Step by Step Along a Binder for Thioredoxin

The target was thioredoxin from Streptomyces: MSLPSTRRFSKPRSPVLVAFGATWCGPCKQMEPILEDIAATYDGKAAVVRVDIDESPNTTRKYGIKSVPTHLMFRQGQKAGAQQGVTSKDTLVNLLDPLS
The starting binder, an 81-residue minibinder, was: EREIDLPNFRFEVDDNRSYIVAPDGRRLATLENRGRLTRSEVIRAFGVALAARGSDFAAARRELAEALRSLSDEEFARLFR

A model of the two together, with the target as the first chain:
Amino acid sequence: MSLPSTRRFSKPRSPVLVAFGATWCGPCKQMEPILEDIAATYDGKAAVVRVDIDESPNTTRKYGIKSVPTHLMFRQGQKAGAQQGVTSKDTLVNLLDPLS
Amino acid sequence: EREIDLPNFRFEVDDNRSYIVAPDGRRLATLENRGRLTRSEVIRAFGVALAARGSDFAAARRELAEALRSLSDEEFARLFR
Repeated sequence: MSLPSTRRFSKPRSPVLVAFGATWCGPCKQMEPILEDIAATYDGKAAVVRVDIDESPNTTRKYGIKSVPTHLMFRQGQKAGAQQGVTSKDTLVNLLDPLS
Repeated sequence: EREIDLPNFRFEVDDNRSYIVAPDGRRLATLENRGRLTRSEVIRAFGVALAARGSDFAAARRELAEALRSLSDEEFARLFR
């Protein structure tokens, strides 16, 4: 077969973890090494994106972010989970990869 | 009137991270991953993070897809690998 088929994707698309924060947010700085660790551990398996609420106010408003830090998890472009406040690596990993 | 904020964005990189940057210099989103994401994965990652200014996710993803597909393999590797 020389063409991509109409067969369904059998592999789920990589999830995206979006972390909302701000430069003035001390607890957000506590999360930075955790997010870096997750990004390294899940490189090729999930994406980790950070959004500064002051740099991207429209995105912040669109997702209804009321406090920082807040983490949203997306699967196939759809919000599939959320976590508010400072948390542990294990909590974010469970959001991102519930089989772990 | 505009559906998407994105037509004039650019990609930037530093030692640890890749950025999508507005014309006015704002870093709209930062990708923490480098090395193993495909073009499609980068499109999806920035697409959900850039649903700004009333644009739907599909429109943002189309603009990102066009921008990322226009990059040579060398340019993509420099920015995201």
Every structure here was computed and so was every outcome, so please hear each binding effect as a prediction, not a measurement.

1. Step 1 made three mutations in the starting design, N33L/R36M/A45V. Relative to that design, the current lead, the trio was predicted to strongly disfavor complex formation. In the lead, the side chain of loop residue N33 hydrogen-bonded to the backbone of target A39, A46 and V48. R36, also in a loop, lay against target D43, and A45 on helix 1 met target V16. The variant gave no trustworthy placement, so its new contacts can't be read. Leucine can't replace asparagine's hydrogen bonds, which may be part of the story. The lead stayed.

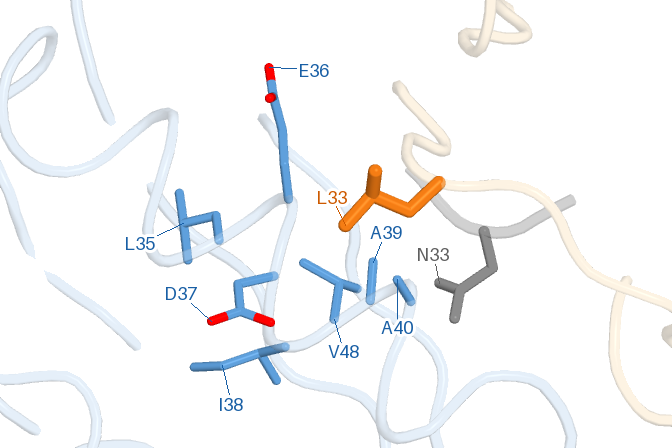
Close-up of N33L, the variant laid onto the earlier design's pose, with the old side chain in gray, the new one in orange, and target residues L35, E36, D37, I38, A39, A40 and V48 in blue. Here and below, any dashes link polar atoms that lie close in one sampled model; some don't hold up in repeat predictions, and the text doesn't count them.

2. Step 2 went back to the starting design and tried L28F/R44Q/A45V. Against the target, this variant was predicted to perform about on par with the current lead. The binder shifted its pose. F28, on strand 4, swapped a backbone hydrogen bond to target S56 for backbone pairing with D52. On helix 1, R44 had faced target R13, like charge against like; Q44 hydrogen-bonded to the backbone of G77 instead. V45 kept V16 and added F74. Elsewhere, R26 left E55 for a salt bridge with D54. Gains and losses seem to have roughly cancelled, and the lead was kept.

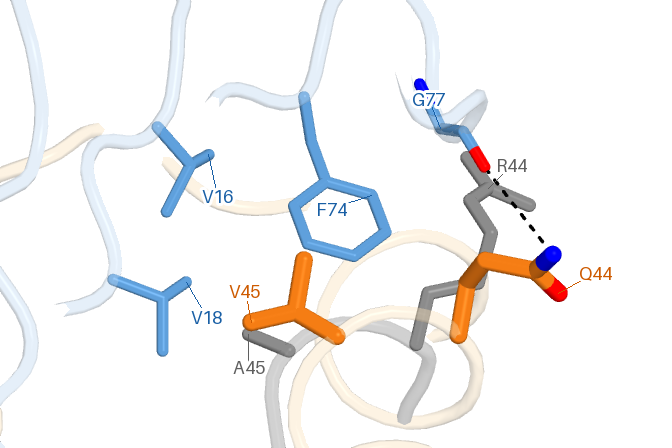
Close-up of A45V and R44Q, the old binder laid onto the new pose, with target residues V16, V18, F74 and G77.

3. Step 3 put L31F/L37E/E41G into the same lead. Judged against it, the variant's predicted hold on the target was much looser. L31, on strand 4, had only brushed target A47, V48 and V49. L37, in a loop, had rested on A47, and E41, on helix 1, had hydrogen-bonded to S14. With the mutations in, the modelled complex had no dependable arrangement. Glycine has no side chain to reach S14, which may have hurt, but the three changes can't be separated. Nothing was carried forward.

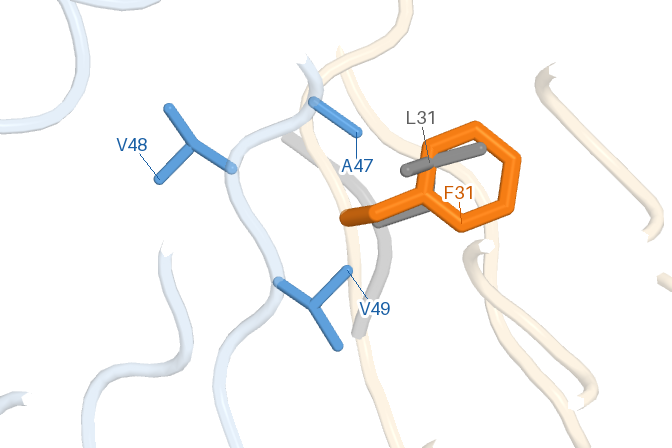
Close-up of L31F with target residues A47, V48 and V49.

4. Step 4 was T30L/A49H/R53Y, again on the starting design. Once these were adopted, the binder was predicted to bind the target far more loosely. T30, on strand 4, paired backbone to backbone with target R50, and A49, on helix 1, made a backbone hydrogen bond to T59. R53, further along that helix, had no steady target contact. No believable pose came back for the variant. Histidine is much bulkier than alanine, so crowding at position 49 is one possible cause. The lead was unchanged.

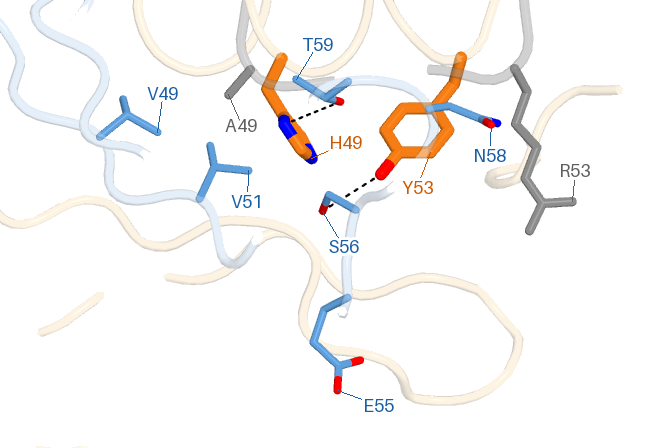
Close-up of A49H and R53Y with target residues V49, V51, E55, S56, N58 and T59.

5. Step 5 tried F9A/L31V/F57I. Relative to the current lead, still the starting design, this set was predicted to strongly disfavor complex formation. F9, on strand 2, had no steady contact with the target. L31 made only light contact with target A47, V48 and V49, while loop residue F57 sat against Y63. The variant's pose could not be trusted, so the new contacts are unknown. F57I gave up an aromatic ring beside Y63, a plausible but unproven cause. The lead stood.

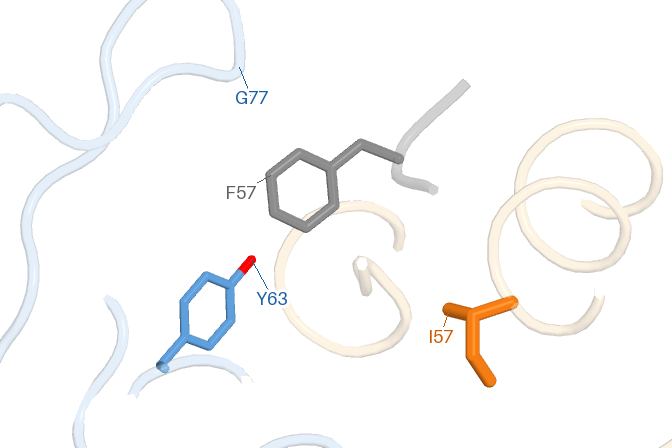
Close-up of F57I, the variant laid onto the earlier design's pose, with target residues Y63 and G77.

6. Step 6 combined L37Q/R44E/A52V. Against the target, the variant was predicted to perform better than the current lead, and it became the new lead. Q37 gave up L37's contact with A47 for a hydrogen bond to D43. E44 formed a salt bridge with R13, where R44 had faced it with the same charge. On helix 1, A52 had touched nothing steadily; V52 settled among target F20, V51, Y63 and F74. R26 also gained a salt bridge with E55, while L28 lost its bond to S56. The switch from repulsion to attraction at R13 probably helped, though no single mutation was isolated.

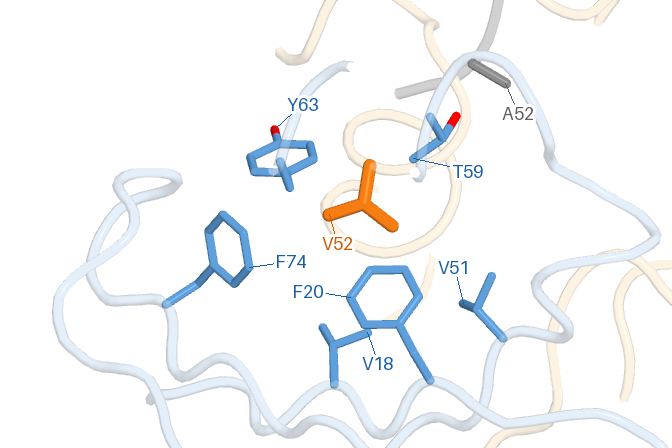
Close-up of A52V, the old binder laid onto the new pose, with target residues V18, F20, V51, T59, Y63 and F74.

7. Step 7 added D14E/E32I/V48I to that new lead. Judged against it, the variant's predicted hold was neither clearly firmer nor looser. Loop residue E32 had made a salt bridge with target R50 while sitting near E36, a like charge. I32 lost the salt bridge but nestled against L35, E36, A39 and V48, and kept its backbone pairing with V48. I48, on helix 1, met the same V16 and F74 as before, and position 14 touched nothing steadily either way. New nonpolar contact may have made up for the lost charge pair. The step 6 design remained the lead.

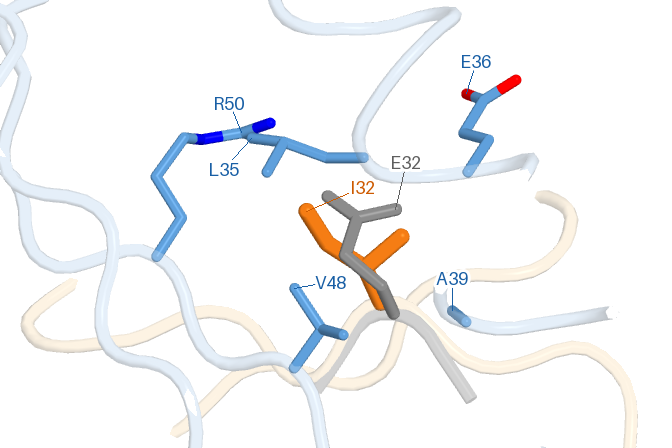
Close-up of E32I with target residues L35, E36, A39, V48 and R50.

8. Step 8 made A29V/E41Q/V48I in the step 6 design. Once they were adopted, the binder was predicted to bind the target more tightly, and all three were carried forward. On helix 1, E41 had only grazed S14 and G44; Q41 hydrogen-bonded to S14 and to the backbone of G44. I48 again kept V16 and F74, and V29, on strand 4, had just a light touch on R50. Q37 also gained a hydrogen bond to the backbone of A46, while R53 lost one to the backbone of E55. Q41's new bonds are a likely contributor, but A29V was never tested apart from them.

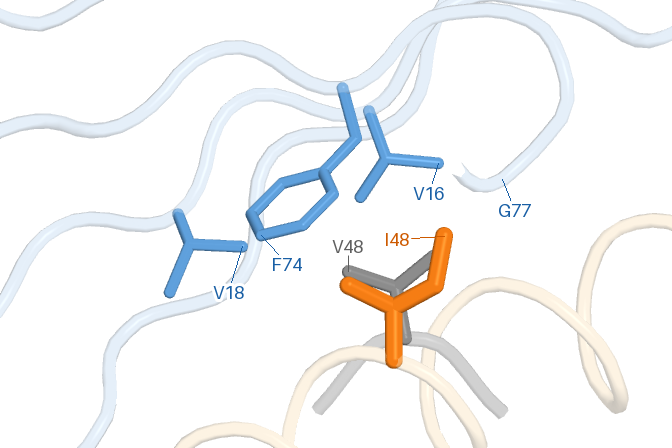
Close-up of V48I with target residues V16, V18, F74 and G77.

9. Step 9 built on the step 8 design with V29E/Q41M/D56Y. Relative to this current lead, the variant was predicted to strongly disfavor complex formation. V29 had been in slight contact with R50, Q41 had its hydrogen bonds to S14 and the backbone of G44, and loop residue D56 had no steady target contact. The modelled pose was too uncertain to interpret. Methionine can't make glutamine's hydrogen bonds, which may account for some of the loss. The lead held.

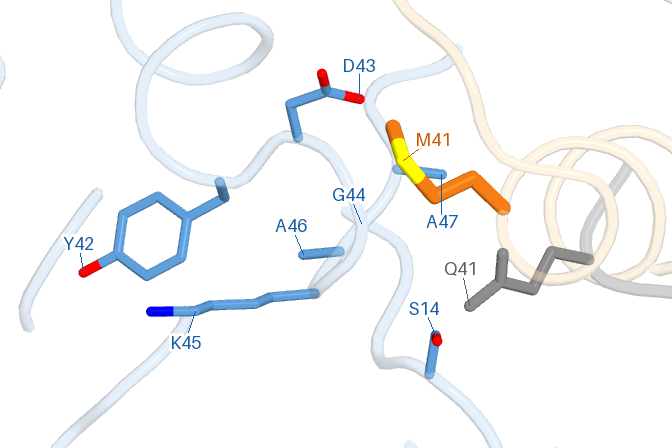
Close-up of Q41M with target residues S14, Y42, D43, G44, K45, A46 and A47.

10. Step 10 tested V52I/G54T/D56L. Against the target, the variant was predicted to perform far worse than the current lead. Yet I52 kept V52's neighbors, F20, Y63 and F74, and added V18. T54, in a loop, lightly met T59, and L56 touched nothing steadily, just like D56 before it. The one listed loss was between binder A49 and target V49. These contacts don't explain so large a drop, and I'd leave it at that. The step 8 design stayed in front.

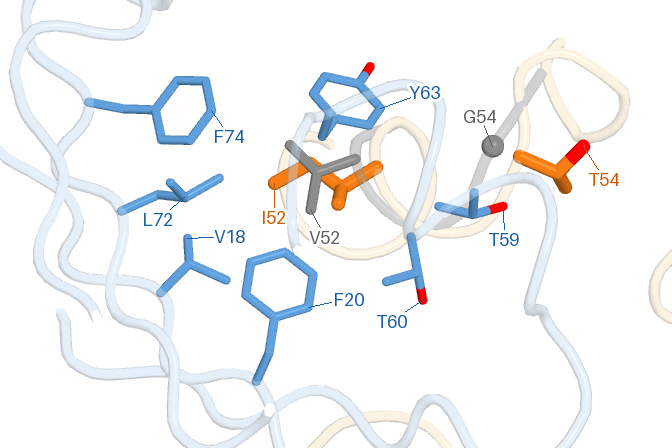
Close-up of V52I and G54T with target residues V18, F20, T59, T60, Y63, L72 and F74.

11. Step 11 tried G35Y/Q37H/A49V. Judged against the current lead, the variant's predicted hold on the target was much looser. In the loop, G35's backbone hydrogen bond to D43 faded to a light touch from Y35. Q37's bonds to D43 and the backbone of A46 gave way to H37 resting on G44 and A47. The binder's new V49 did gain contact with target V18 and V51, but V52 lost F20 and F74. The loss of polar contacts in the loop may have outweighed that gain. None of the three was kept.

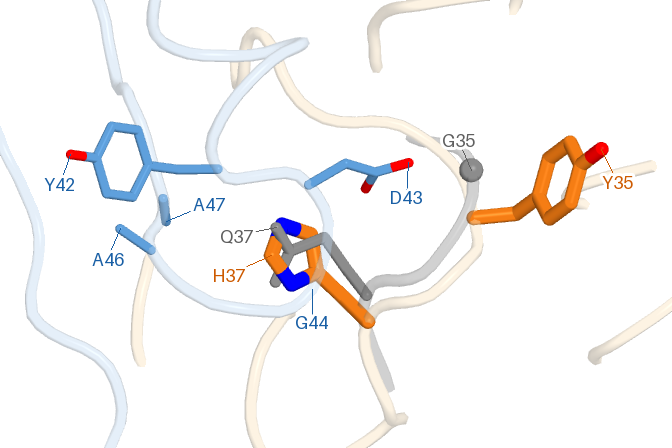
Close-up of Q37H and G35Y with target residues Y42, D43, G44, A46 and A47.

12. Step 12 was L31I/G35L/G54N. Once these were adopted, the binder was predicted to bind the target far more loosely than the current lead. L31 had been against target V49, G35 had made its backbone hydrogen bond to D43, and G54 had no steady contact. The model found no reliable way to dock the variant. Leucine is far larger than glycine, so position 35 may simply lack room. The lead was unchanged.

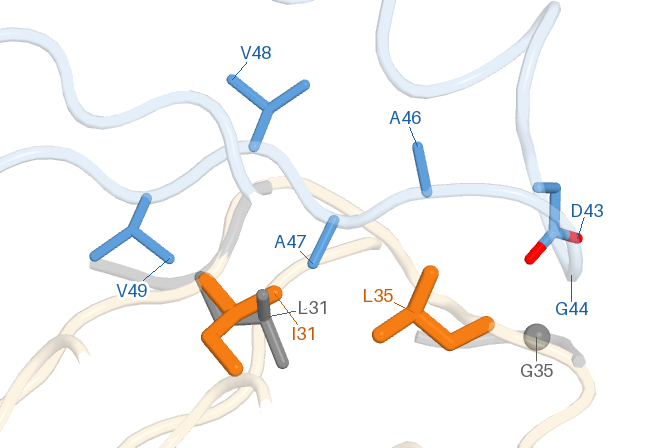
Close-up of L31I and G35L with target residues D43, G44, A46, A47, V48 and V49.

13. Step 13 brought N33L back, now as R26A/N33L/A45M. Relative to the current lead, the set was predicted to strongly disfavor complex formation. Loop residue R26 had held E55 through a salt bridge, N33 had its three bonds to the target's backbone, and A45 had lightly met V16, A47 and V49. The variant's pose was not dependable. Alanine can't carry the charge that R26 offered E55, and leucine again couldn't stand in for N33, so either may have contributed. The lead remained.

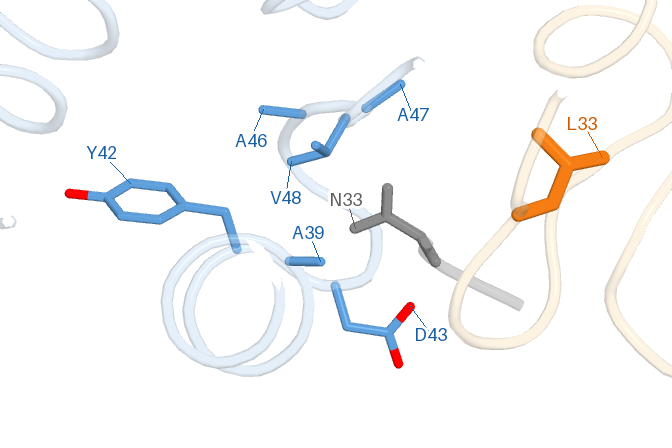
Close-up of N33L with target residues A39, Y42, D43, A46, A47 and V48.

14. Step 14 tried R17Y/R26N/Q41P. Against the target, this variant was predicted to perform far worse than the current lead. Loop residue R17 had a salt bridge with target E36, R26 had one with E55, and Q41 hydrogen-bonded to S14 and to the backbone of G44. Once more, no trustworthy pose emerged. Tyrosine and asparagine lack arginine's positive charge, so both acidic partners probably went unanswered. The lead was retained.

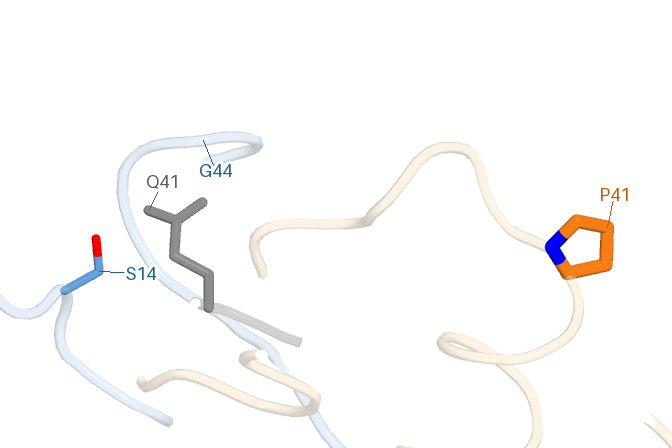
Close-up of Q41P, the variant laid onto the earlier design's pose, with target residues S14 and G44.

15. Step 15 changed three neighboring loop positions, E32Y/N33Y/R36I. Judged against the current lead, the variant's predicted hold was much looser. Y32 did well on paper, with a hydrogen bond to target E32, contact with L35, E36, V48 and R50, and its backbone pairing intact. I36 kept its backbone bond to D43 but leaned on G44 instead of D43. Y33, though, only skimmed A39. The loss of N33's three hydrogen bonds is the likeliest reason. The lead stood.

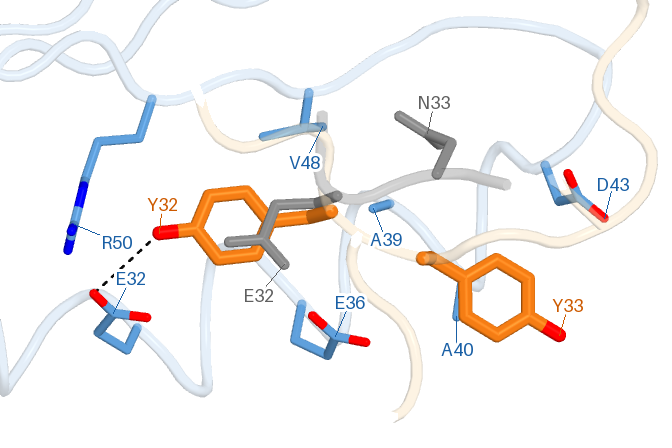
Close-up of E32Y and N33Y with target residues E32, E36, A39, A40, D43, V48 and R50.

16. Step 16 was R27K/Q41N/V52P. Once these were adopted, the binder was predicted to bind the target far more loosely. K27, in a loop, lost R27's faint contact with D52. N41 kept S14 but dropped the backbone of G44. P52 sat against K62 and left F20, Y63 and F74 behind, and R53 lost V51 and the backbone of D52. Giving up that nonpolar pocket probably cost the most, though the mutations came together. The lead was not replaced.

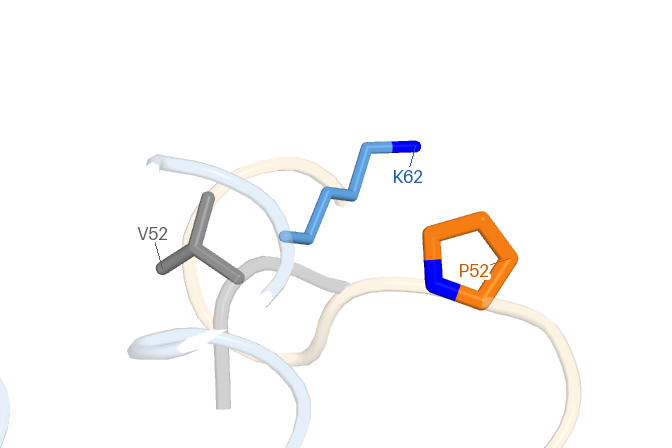
Close-up of V52P, the old binder laid onto the new pose, with target residue K62.

So the best design overall was the one from step 8, carrying A29V/L37Q/E41Q/R44E/V48I/A52V, and it was predicted to bind far better than the start: EREIDLPNFRFEVDDNRSYIVAPDGRRLVTLENRGRQTRSQVIEAFGIALAVRGSDFAAARRELAEALRSLSDEEFARLFR

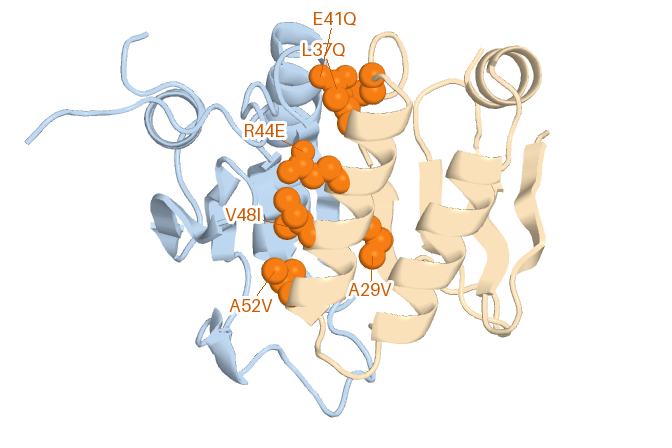
The whole final complex, with the target in pale blue, the binder in pale orange, and the side chains that differ from the start as orange spheres.

What does this target want from a binder? The predictions favor a polar, hydrogen-bonding loop. Keep asparagine at 33, where leucine twice and tyrosine once were in sets that fell badly. Keep glycine at 35 and glutamine at 37, facing D43 and the backbone of A46. Match charges at the edges: arginine at 17 for E36, arginine at 26 for E55, and an acid at 44 for R13. At 41, glutamine suits S14 and G44; glycine, methionine, proline and asparagine all came in losing sets.

On helix 1, the predictions favor modest nonpolar side chains at 48 and 52, toward V16, F20, Y63 and F74. Valine and isoleucine both served at 48. At 52, valine is the safer choice, since isoleucine's set failed for reasons the contacts don't show. Keep 49 small. On strand 4, protect the backbone pairing at 28, 30 and 32; the side chain at 32 has some freedom, as isoleucine there did no clear harm. Avoid like charges face to face, bulk at 35, and greasy replacements for hydrogen-bonding side chains. Most of these mutations traveled in threes, so treat each lesson as a strong hint, not a proof.